A walk through one binder design run against a MarR-family regulator

The target is a DNA-binding transcriptional regulator of the MarR family from Actinomycetota, and the sequence used may be only one domain of it. The binder is a minibinder of 94 residues. Both the structures and the effects on binding described here were computed by a prediction model; nothing was measured in a laboratory.

Target sequence: MSNPMQPAAVVHADEVAALQDVSLRLTRKLRKRSQTELTMSQISALSTIQRHGPLRVGDLARREQISKSSVTRLVARLEETDYLERRVDPEDGRSFVVVITAHGHDLLAASRQRANEFLAHQVGRLSEDDRHAIFAALPSLERLVTLS
Starting binder sequence: EDSRITVRVILTDGTELTLELDVSELSADEIRQAFDEFLDILYESAPDSLVYQFIFDFEGDDDDDQFDIFLRLADEMVNEYDNFADDFFDGLDQ

Structure prediction before any mutation:
């Protein structure tokens, strides 16, 4: 049992539930507008490589929380479409790393742009007061999502 | 040859649900039926607990056609759930 002498801040359960609900709904709407010809699993793998740079298949599997067999097949598909390529690992000539290509970067950028355009359109349909309130909350939301 | 599909789902209440299938002798339709039954379980958790993460894994032989079917079925499952979740919260107040 942790130290019980400090009461938790009073947090209104209805407001927390509403924040969670709205956040999930917004995420789903953005995901629908981010879709490409690739599956969700392929996009997840490609995004992970974009974020972390060159990765071995084993490292990608750990980050995606799936088997090396799945990752190997995802990589093969992404290579066939030129969204990523394999390179010999300069530190171990018997293994390779996977690297996102310029085409892969362009795919992900286009996906993000489609979601951004949808959101910009929706925000434009709001009242001035609603837009102001949403954008004023951004710094607090940023702090919320970066807490450990 | 053993081919296995694992679907892990993490709900907003912290619960993790798992579907594990040995799909070595299953058709695409049989896999879809198993996914649909799993979706029904997820629907019963609403609105109190919703899915926030799906993790799809396929372990098996080198049958590229079966893997491609699995990827498409996984996307269909997520899209169907997302449509349910949107309809549930948007539906009556037009």
């Amino acid at each position: 049992m942790s130290n019980p002498m400090q009461p938790a801040a009073v947090v209104h359960a209805d407001e927390v539930a509403a924040l969670q609900d709205v956040s999930l709904r917004l995420t789903r709407k953005l995901r629908k507008r981010s879709q490409t010809e690739l599956t969700m699993s392929q996009i997840s793998a490609l995004s992970t490589i974009q974020r972390h740079g060159p990765l071995r298949v084993g490292d990608l599997a750990r980050r995606e929380q799936i088997s090396k067999s799945s990752v190997t097949r995802l990589v093969a598909r992404l290579e066939e479409t030129d969204y990523l390529e394999r390179r010999v690992d300069p530190e171990d000539g018997r293994s390779f790393v996977v690297v996102i290509t310029a085409h892969g970067h362009d795919l992900l950028a286009a996906s993000r742009q489609r979601a951004n355009e949808f959101l910009a359109h929706q925000v434009g349909r709001l009242s001035e007061d609603d837009r102001h309130a949403i954008f004023a909350a951004l710094p607090s939301l940023e702090r919320l999502v970066t807490l450990s | 040859e053993d081919s296995r599909i694992t679907v892990r789902v993490i709900l907003t209440d912290g619960t993790e649900l798992t579907l594990e299938l040995d799909v070595s002798e299953l058709s695409a339709d049989e896999i879809r039926q198993a996914f649909d039954e799993f979706l029904d379980i997820l629907y019963e958790s609403a609105p109190d607990s919703l899915v926030y993460q799906f993790i799809f894994d396929f372990e098996g032989d080198d049958d590229d056609d079966q893997f491609d079917i699995f990827l498409r079925l996984a996307d269909e499952m997520v899209n169907e759930y997302d449509n349910f979740a949107d309809d549930f919260f948007d539906g009556l107040d037009q």

In the starting pose, the binder met the target mainly through its third strand, the loop after it, and its second helix. On the strand, D57 hydrogen-bonded to the side chain and backbone of target S67 and lay against I66. In the loop, D62 formed a salt bridge, a pairing of opposite charges, with target R73. Along the helix, F67 and L71 covered target L74, D75 hydrogen-bonded to the backbone of M40, and a row of acids (D68, D82, D86, D90) faced target arginines and lysines. The general picture was an acidic binder on a basic surface, with a few greasy contacts between the charges. Each trial below changed the best design so far, called the current lead.

Trial 1 made one swap, D62→G, in the loop where D62 paired with target R73. On this prediction, D62→G would make binding stronger, and it became the current lead. The salt bridge was gone, but the backbone of G62 now hydrogen-bonded to R73, and D64 came to rest against R77. R73 was therefore still held without the acid, though the contacts alone don't explain why the result improved.

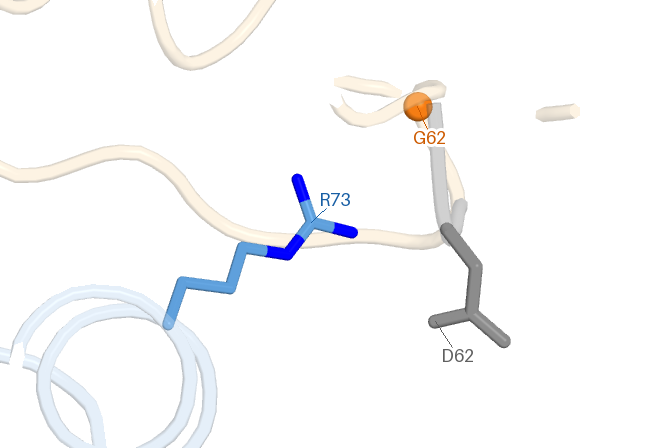
Close-up of D62→G, with the old side chain gray, the new one orange and target residue R73 blue; the old binder is laid onto the new pose. Throughout, dashed lines are the polar contacts of just the one model drawn; some don't hold up in repeat predictions, and the text doesn't count them.

Trial 2 swapped D57→S on strand 3. D57 touched target I66 and S67, and hydrogen-bonded to S67, its backbone and S70. The D57→S variant was predicted to engage the target far less strongly than the current lead did, so the lead stayed. S57 kept its hydrogen bonds to S67 but lost the one to S70, and E59 let go of S67. A likely reason is that serine is smaller and has no charge, so it replaced only part of what the aspartate did.

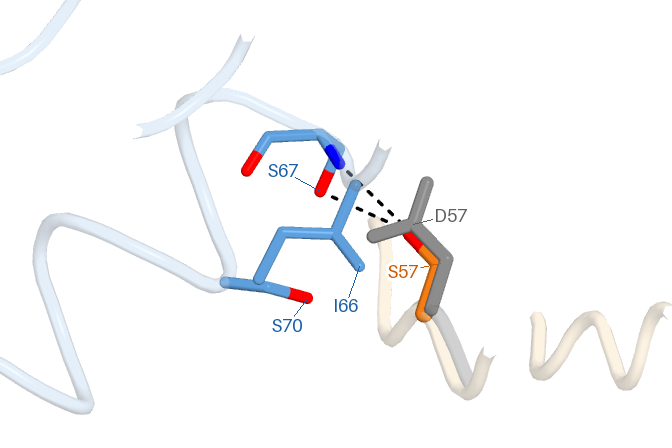
Close-up of D57→S with target residues I66, S67 and S70.

Trial 3 combined L50→Q, in a loop, with I69→A, on helix 2. L50 made only slight contact with target D21 and R28, and I69 had no lasting contact. The predicted binding call for L50→Q + I69→A was a gain, and the pair was carried forward. Q50 hydrogen-bonded to D21 and R28 and rested against L24, while A69 still touched nothing. The polar glutamine probably suited those charged neighbors better than leucine, but the two swaps were not separated.

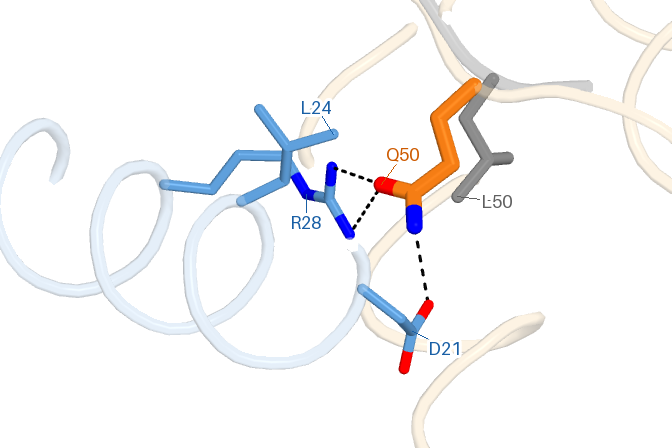
Close-up of L50→Q with target residues D21, L24 and R28.

Trial 4 combined two strand 3 swaps, I55→S + D57→Y. I55 lay against target Q65, and D57 held I66 and S67 as before. Benchmarked against the current lead, this variant ranked far lower for predicted binding and was dropped. S55 lost its contact, Y57 only grazed Q65 and I66, and the hydrogen bonds from position 57 disappeared. Losing those bonds is a plausible cause, as tyrosine is bulky and uncharged, but the share due to I55→S is unknown.

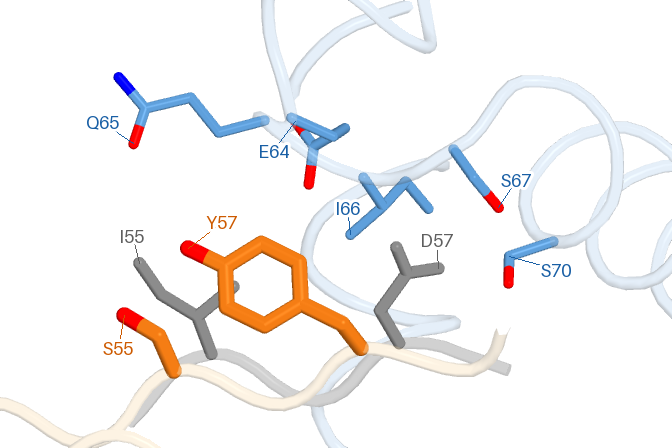
Close-up of I55→S and D57→Y with target residues E64, Q65, I66, S67 and S70.

Trial 5 made three swaps: D2→E, Q53→K and D93→N. D2 had no lasting contact, Q53 brushed target Q65, and D93, near the end of the chain, formed a salt bridge with R25. On this prediction, the three together would make binding no different, and the lead stayed. E2 and K53 behaved like the residues they replaced, and N93 still lay against R25 without the charge pairing. That salt bridge may have contributed little.

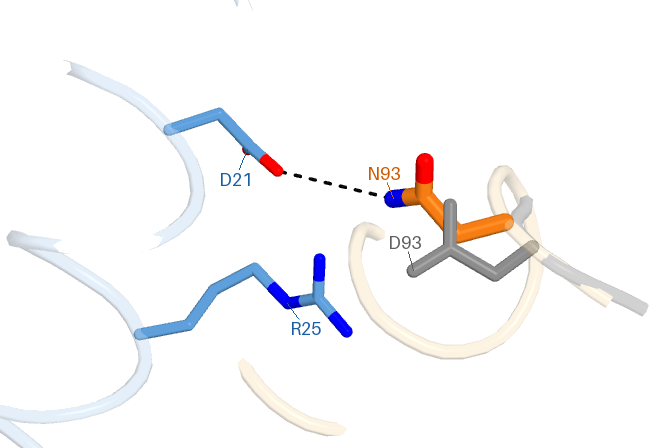
Close-up of D93→N with target residues D21 and R25.

Trial 6 joined Q50→H, F67→Y and D75→E. Q50 hydrogen-bonded to target D21 and R28, F67 covered R73 and L74, and D75 touched T39 and hydrogen-bonded to the backbone of M40. This variant was predicted to engage the target far less strongly than the current lead did, and it was set aside. H50 lost R28, Y67 moved off L74 onto R77, and E75 kept its hydrogen bond but left T39. D64 also lost its hold on R77, and L71 its contact with L74. With so much changed at once, no single swap can be blamed.

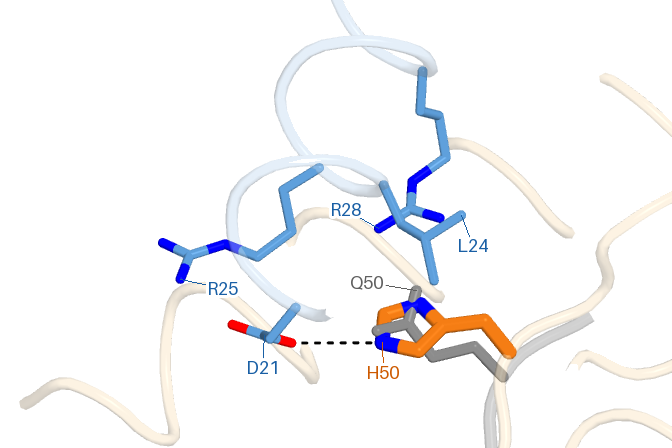
Close-up of Q50→H with target residues D21, L24, R25 and R28.

Trial 7 swapped L71→N on helix 2, where L71 covered target T39, Q42 and L74. The predicted binding call for L71→N was a loss, and the lead stayed. N71 kept only T39, and the backbone of G60 lost a hydrogen bond to S69. The likely reason is that a polar asparagine is a poor partner for greasy L74.

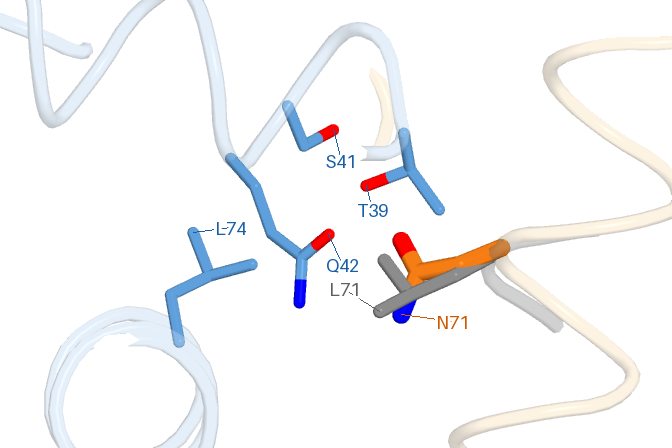
Close-up of L71→N with target residues T39, S41, Q42 and L74.

Trial 8 combined T12→V, F89→Y and D90→E. T12, in a loop, lay against target Q20; F89 lay against R25; and D90 formed salt bridges with R25 and K29. Benchmarked against the current lead, this variant ranked about equally for predicted binding, so it was not adopted. V12 kept Q20 and E90 kept both salt bridges, while Y89 made only light contact with D21, R25 and R28. Similar side chains appear to have done similar work.

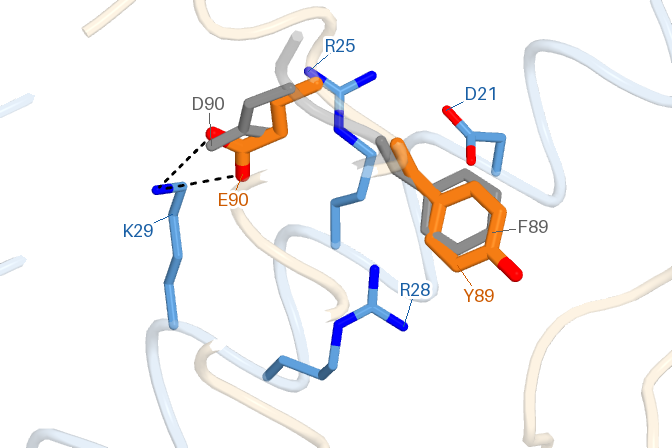
Close-up of F89→Y and D90→E with target residues D21, R25, R28 and K29.

Trial 9 swapped N83→D on helix 2, where N83 hydrogen-bonded to target K32. On this prediction, N83→D would make binding about the same, and the lead stayed. D83 formed a salt bridge with K32, and D75 gained contact with M40. One polar contact with the lysine had been exchanged for another, which may be why little changed.

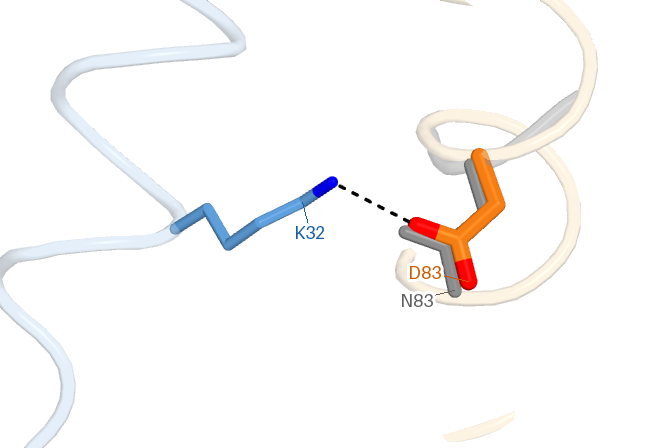
Close-up of N83→D with target residue K32.

Trial 10 paired E59→Q, on strand 3, with D93→N. E59 lay against target S67, and D93 formed its salt bridge with R25. The variant was predicted to engage the target about as strongly as the current lead did, and it was not carried forward. Q59 stayed against S67, N93 only skimmed D21 and R25, and a backbone hydrogen bond to S69 passed from G60 to F58. The negative charge at position 59 seems to have mattered little, as S67 carries no charge to pair with it.

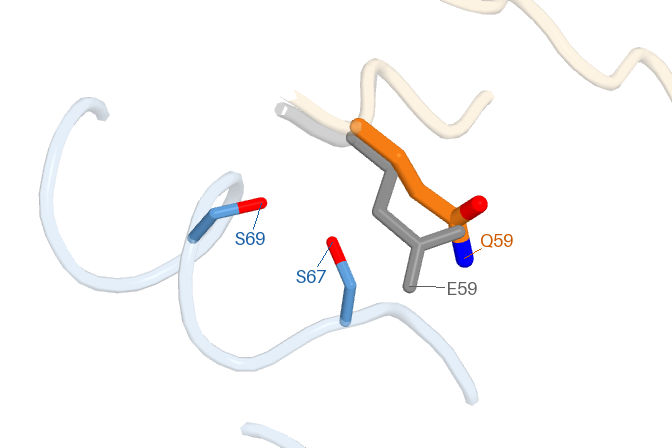
Close-up of E59→Q with target residues S67 and S69.

Trial 11 tested D93→N alone, again giving up the salt bridge with target R25. The predicted binding call was no real change, and the lead stayed. N93 made light contact with D21 and R25, and F56 gained contact with M40. This isolates the swap: in this lead, the charge at position 93 appeared dispensable.

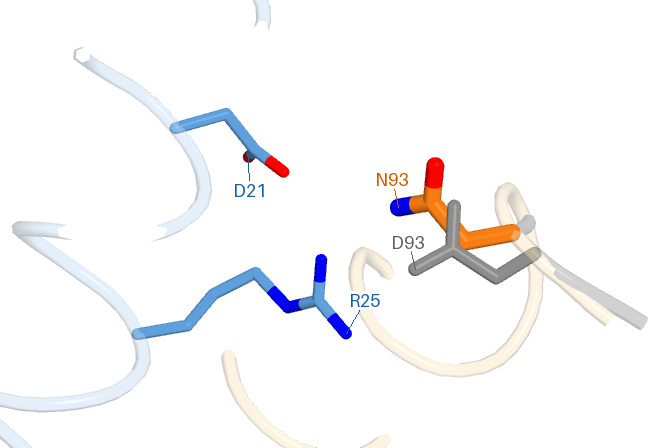
Close-up of D93→N with target residues D21 and R25.

Trial 12 swapped D64→E at the start of helix 2. D64 had a salt bridge with target R77, and its backbone hydrogen-bonded to the same residue. Benchmarked against the current lead, D64→E ranked about equally for predicted binding and was not adopted. E64 paired with both R73 and R77 and kept the backbone hydrogen bond. Either acid seems to serve beside these arginines, since the charge is the same.

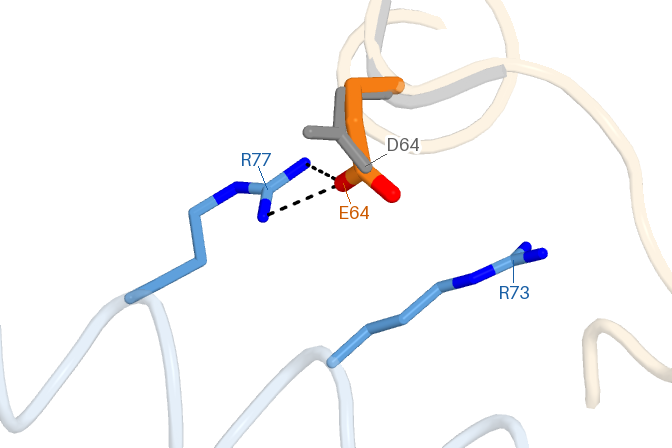
Close-up of D64→E with target residues R73 and R77.

Trial 13 combined V9→A, on strand 1, with N83→D and A85→L, on helix 2. V9 had no lasting contact, N83 hydrogen-bonded to target K32, and A85 touched R28. On this prediction, the three together would make binding stronger, and they were carried forward. D83 formed its salt bridge with K32, L85 lay against R28, and D75 gained M40, while G60 lost its backbone hydrogen bond to S69. N83→D alone had changed little in trial 9, so the gain probably needed one of the other swaps; the larger leucine beside R28 is a candidate, not a proven cause.

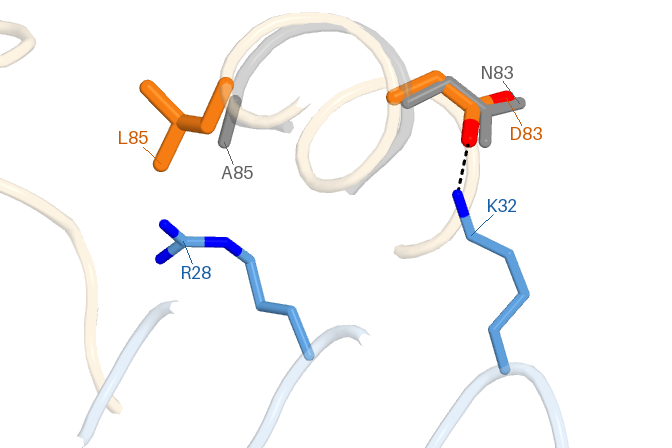
Close-up of N83→D and A85→L with target residues R28 and K32.

Trial 14 combined T12→P, L85→A and D93→N. T12 touched target Q20 and L85 touched R28, while D93 had no lasting contact in this new lead. The variant was predicted to engage the target far less strongly than the current lead did, and it was dropped. P12 kept Q20, A85 lost R28, and Q50 lost its hydrogen bond to D21. The short alanine may have cost the R28 contact, but T12→P could also have contributed.

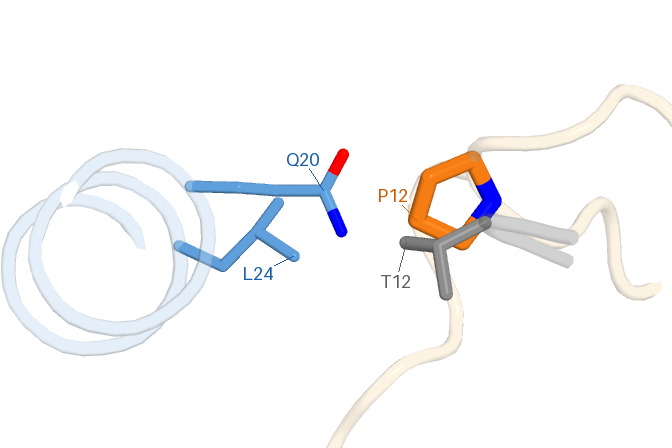
Close-up of T12→P with target residues Q20 and L24.

Trial 15 returned to D93→N by itself, at a position now without lasting target contact. The predicted binding call was no real change, and the lead stayed. N93 touched nothing either, which fits the result.

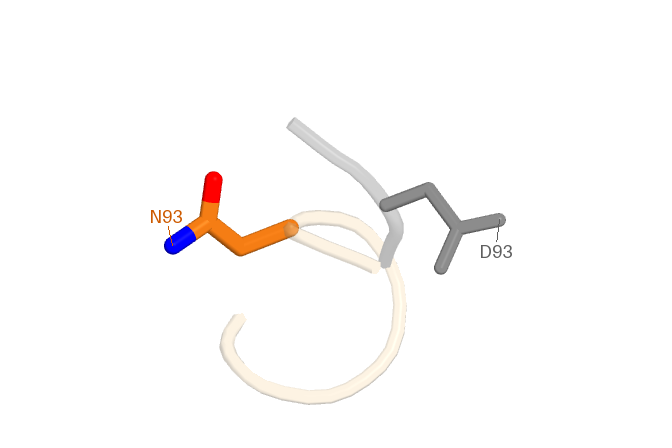
Close-up of D93→N, with no target residue close enough to be drawn.

Trial 16 swapped F67→Y alone on helix 2, where F67 covered target R73 and L74. Benchmarked against the current lead, F67→Y ranked lower for predicted binding, and the lead stayed. Y67 still touched both residues, but L71 lost L74. Tyrosine's added polar hydroxyl may suit this greasy patch less well.

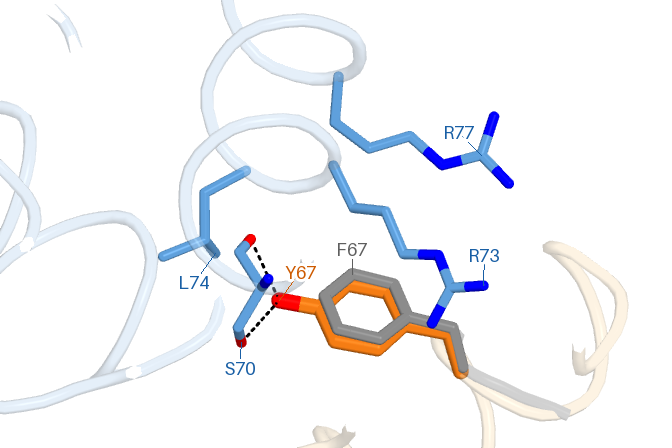
Close-up of F67→Y with target residues S70, R73, L74 and R77.

Trial 17 paired D68→E with D75→W, both on helix 2. D68 formed a salt bridge with target R77, and D75 touched T39 and M40 and hydrogen-bonded to the backbone of M40. On this prediction, the pair would make binding far weaker, and it was not adopted. E68 kept its salt bridge. W75 still covered T39 and M40 but lost the hydrogen bond, and L71 lost Q42 and L74. Tryptophan's bulk and lack of charge are the likelier problem, though the swaps were not separated.

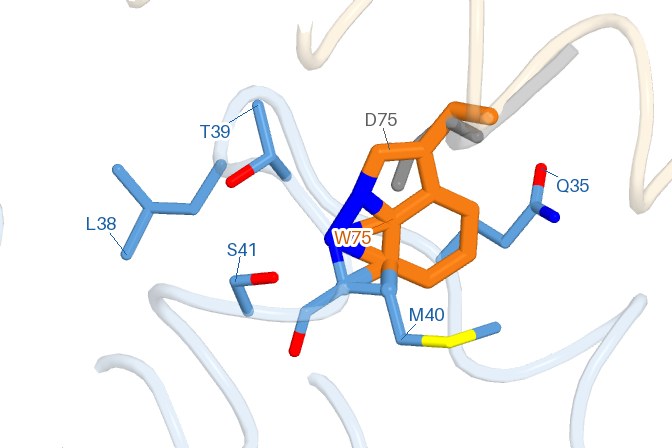
Close-up of D75→W with target residues Q35, L38, T39, M40 and S41.

The overall best was therefore the lead set in trial 13, which carries V9→A, L50→Q, D62→G, I69→A, N83→D and A85→L. It was predicted to bind far more strongly than the starting design.

Final binder sequence: EDSRITVRAILTDGTELTLELDVSELSADEIRQAFDEFLDILYESAPDSQVYQFIFDFEGDGDDDQFDAFLRLADEMVNEYDDFLDDFFDGLDQ

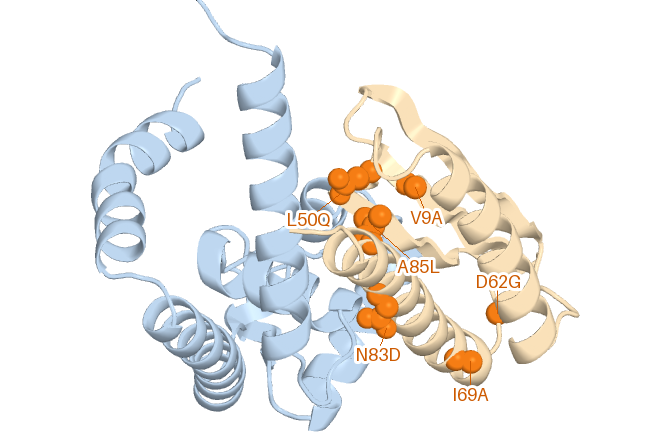
The whole final complex, with the target pale blue, the binder pale orange, and the side chains that differ from the start shown as orange spheres.

What does this target want from a binder? The predictions favor aspartate at position 57, where it can hydrogen-bond around target S67; serine and tyrosine both went with large predicted losses, the tyrosine alongside another swap. They favor greasy side chains at 67 and 71, against target L74: phenylalanine over tyrosine, and leucine over asparagine. They also favor acids along helix 2, facing R25, K29, K32, R73 and R77, with aspartate and glutamate looking interchangeable at 64. At 75, aspartate is the safer choice, although its replacements were only tried in company. Glutamine at 50 and leucine at 85 look promising beside R28, with the same caution. Not every charge earns its place: glycine was preferred to aspartate at 62, and asparagine did as well at 93. What to avoid, on these predictions, is removing the hydrogen bonds from 57 or putting polar groups into the patch around L74.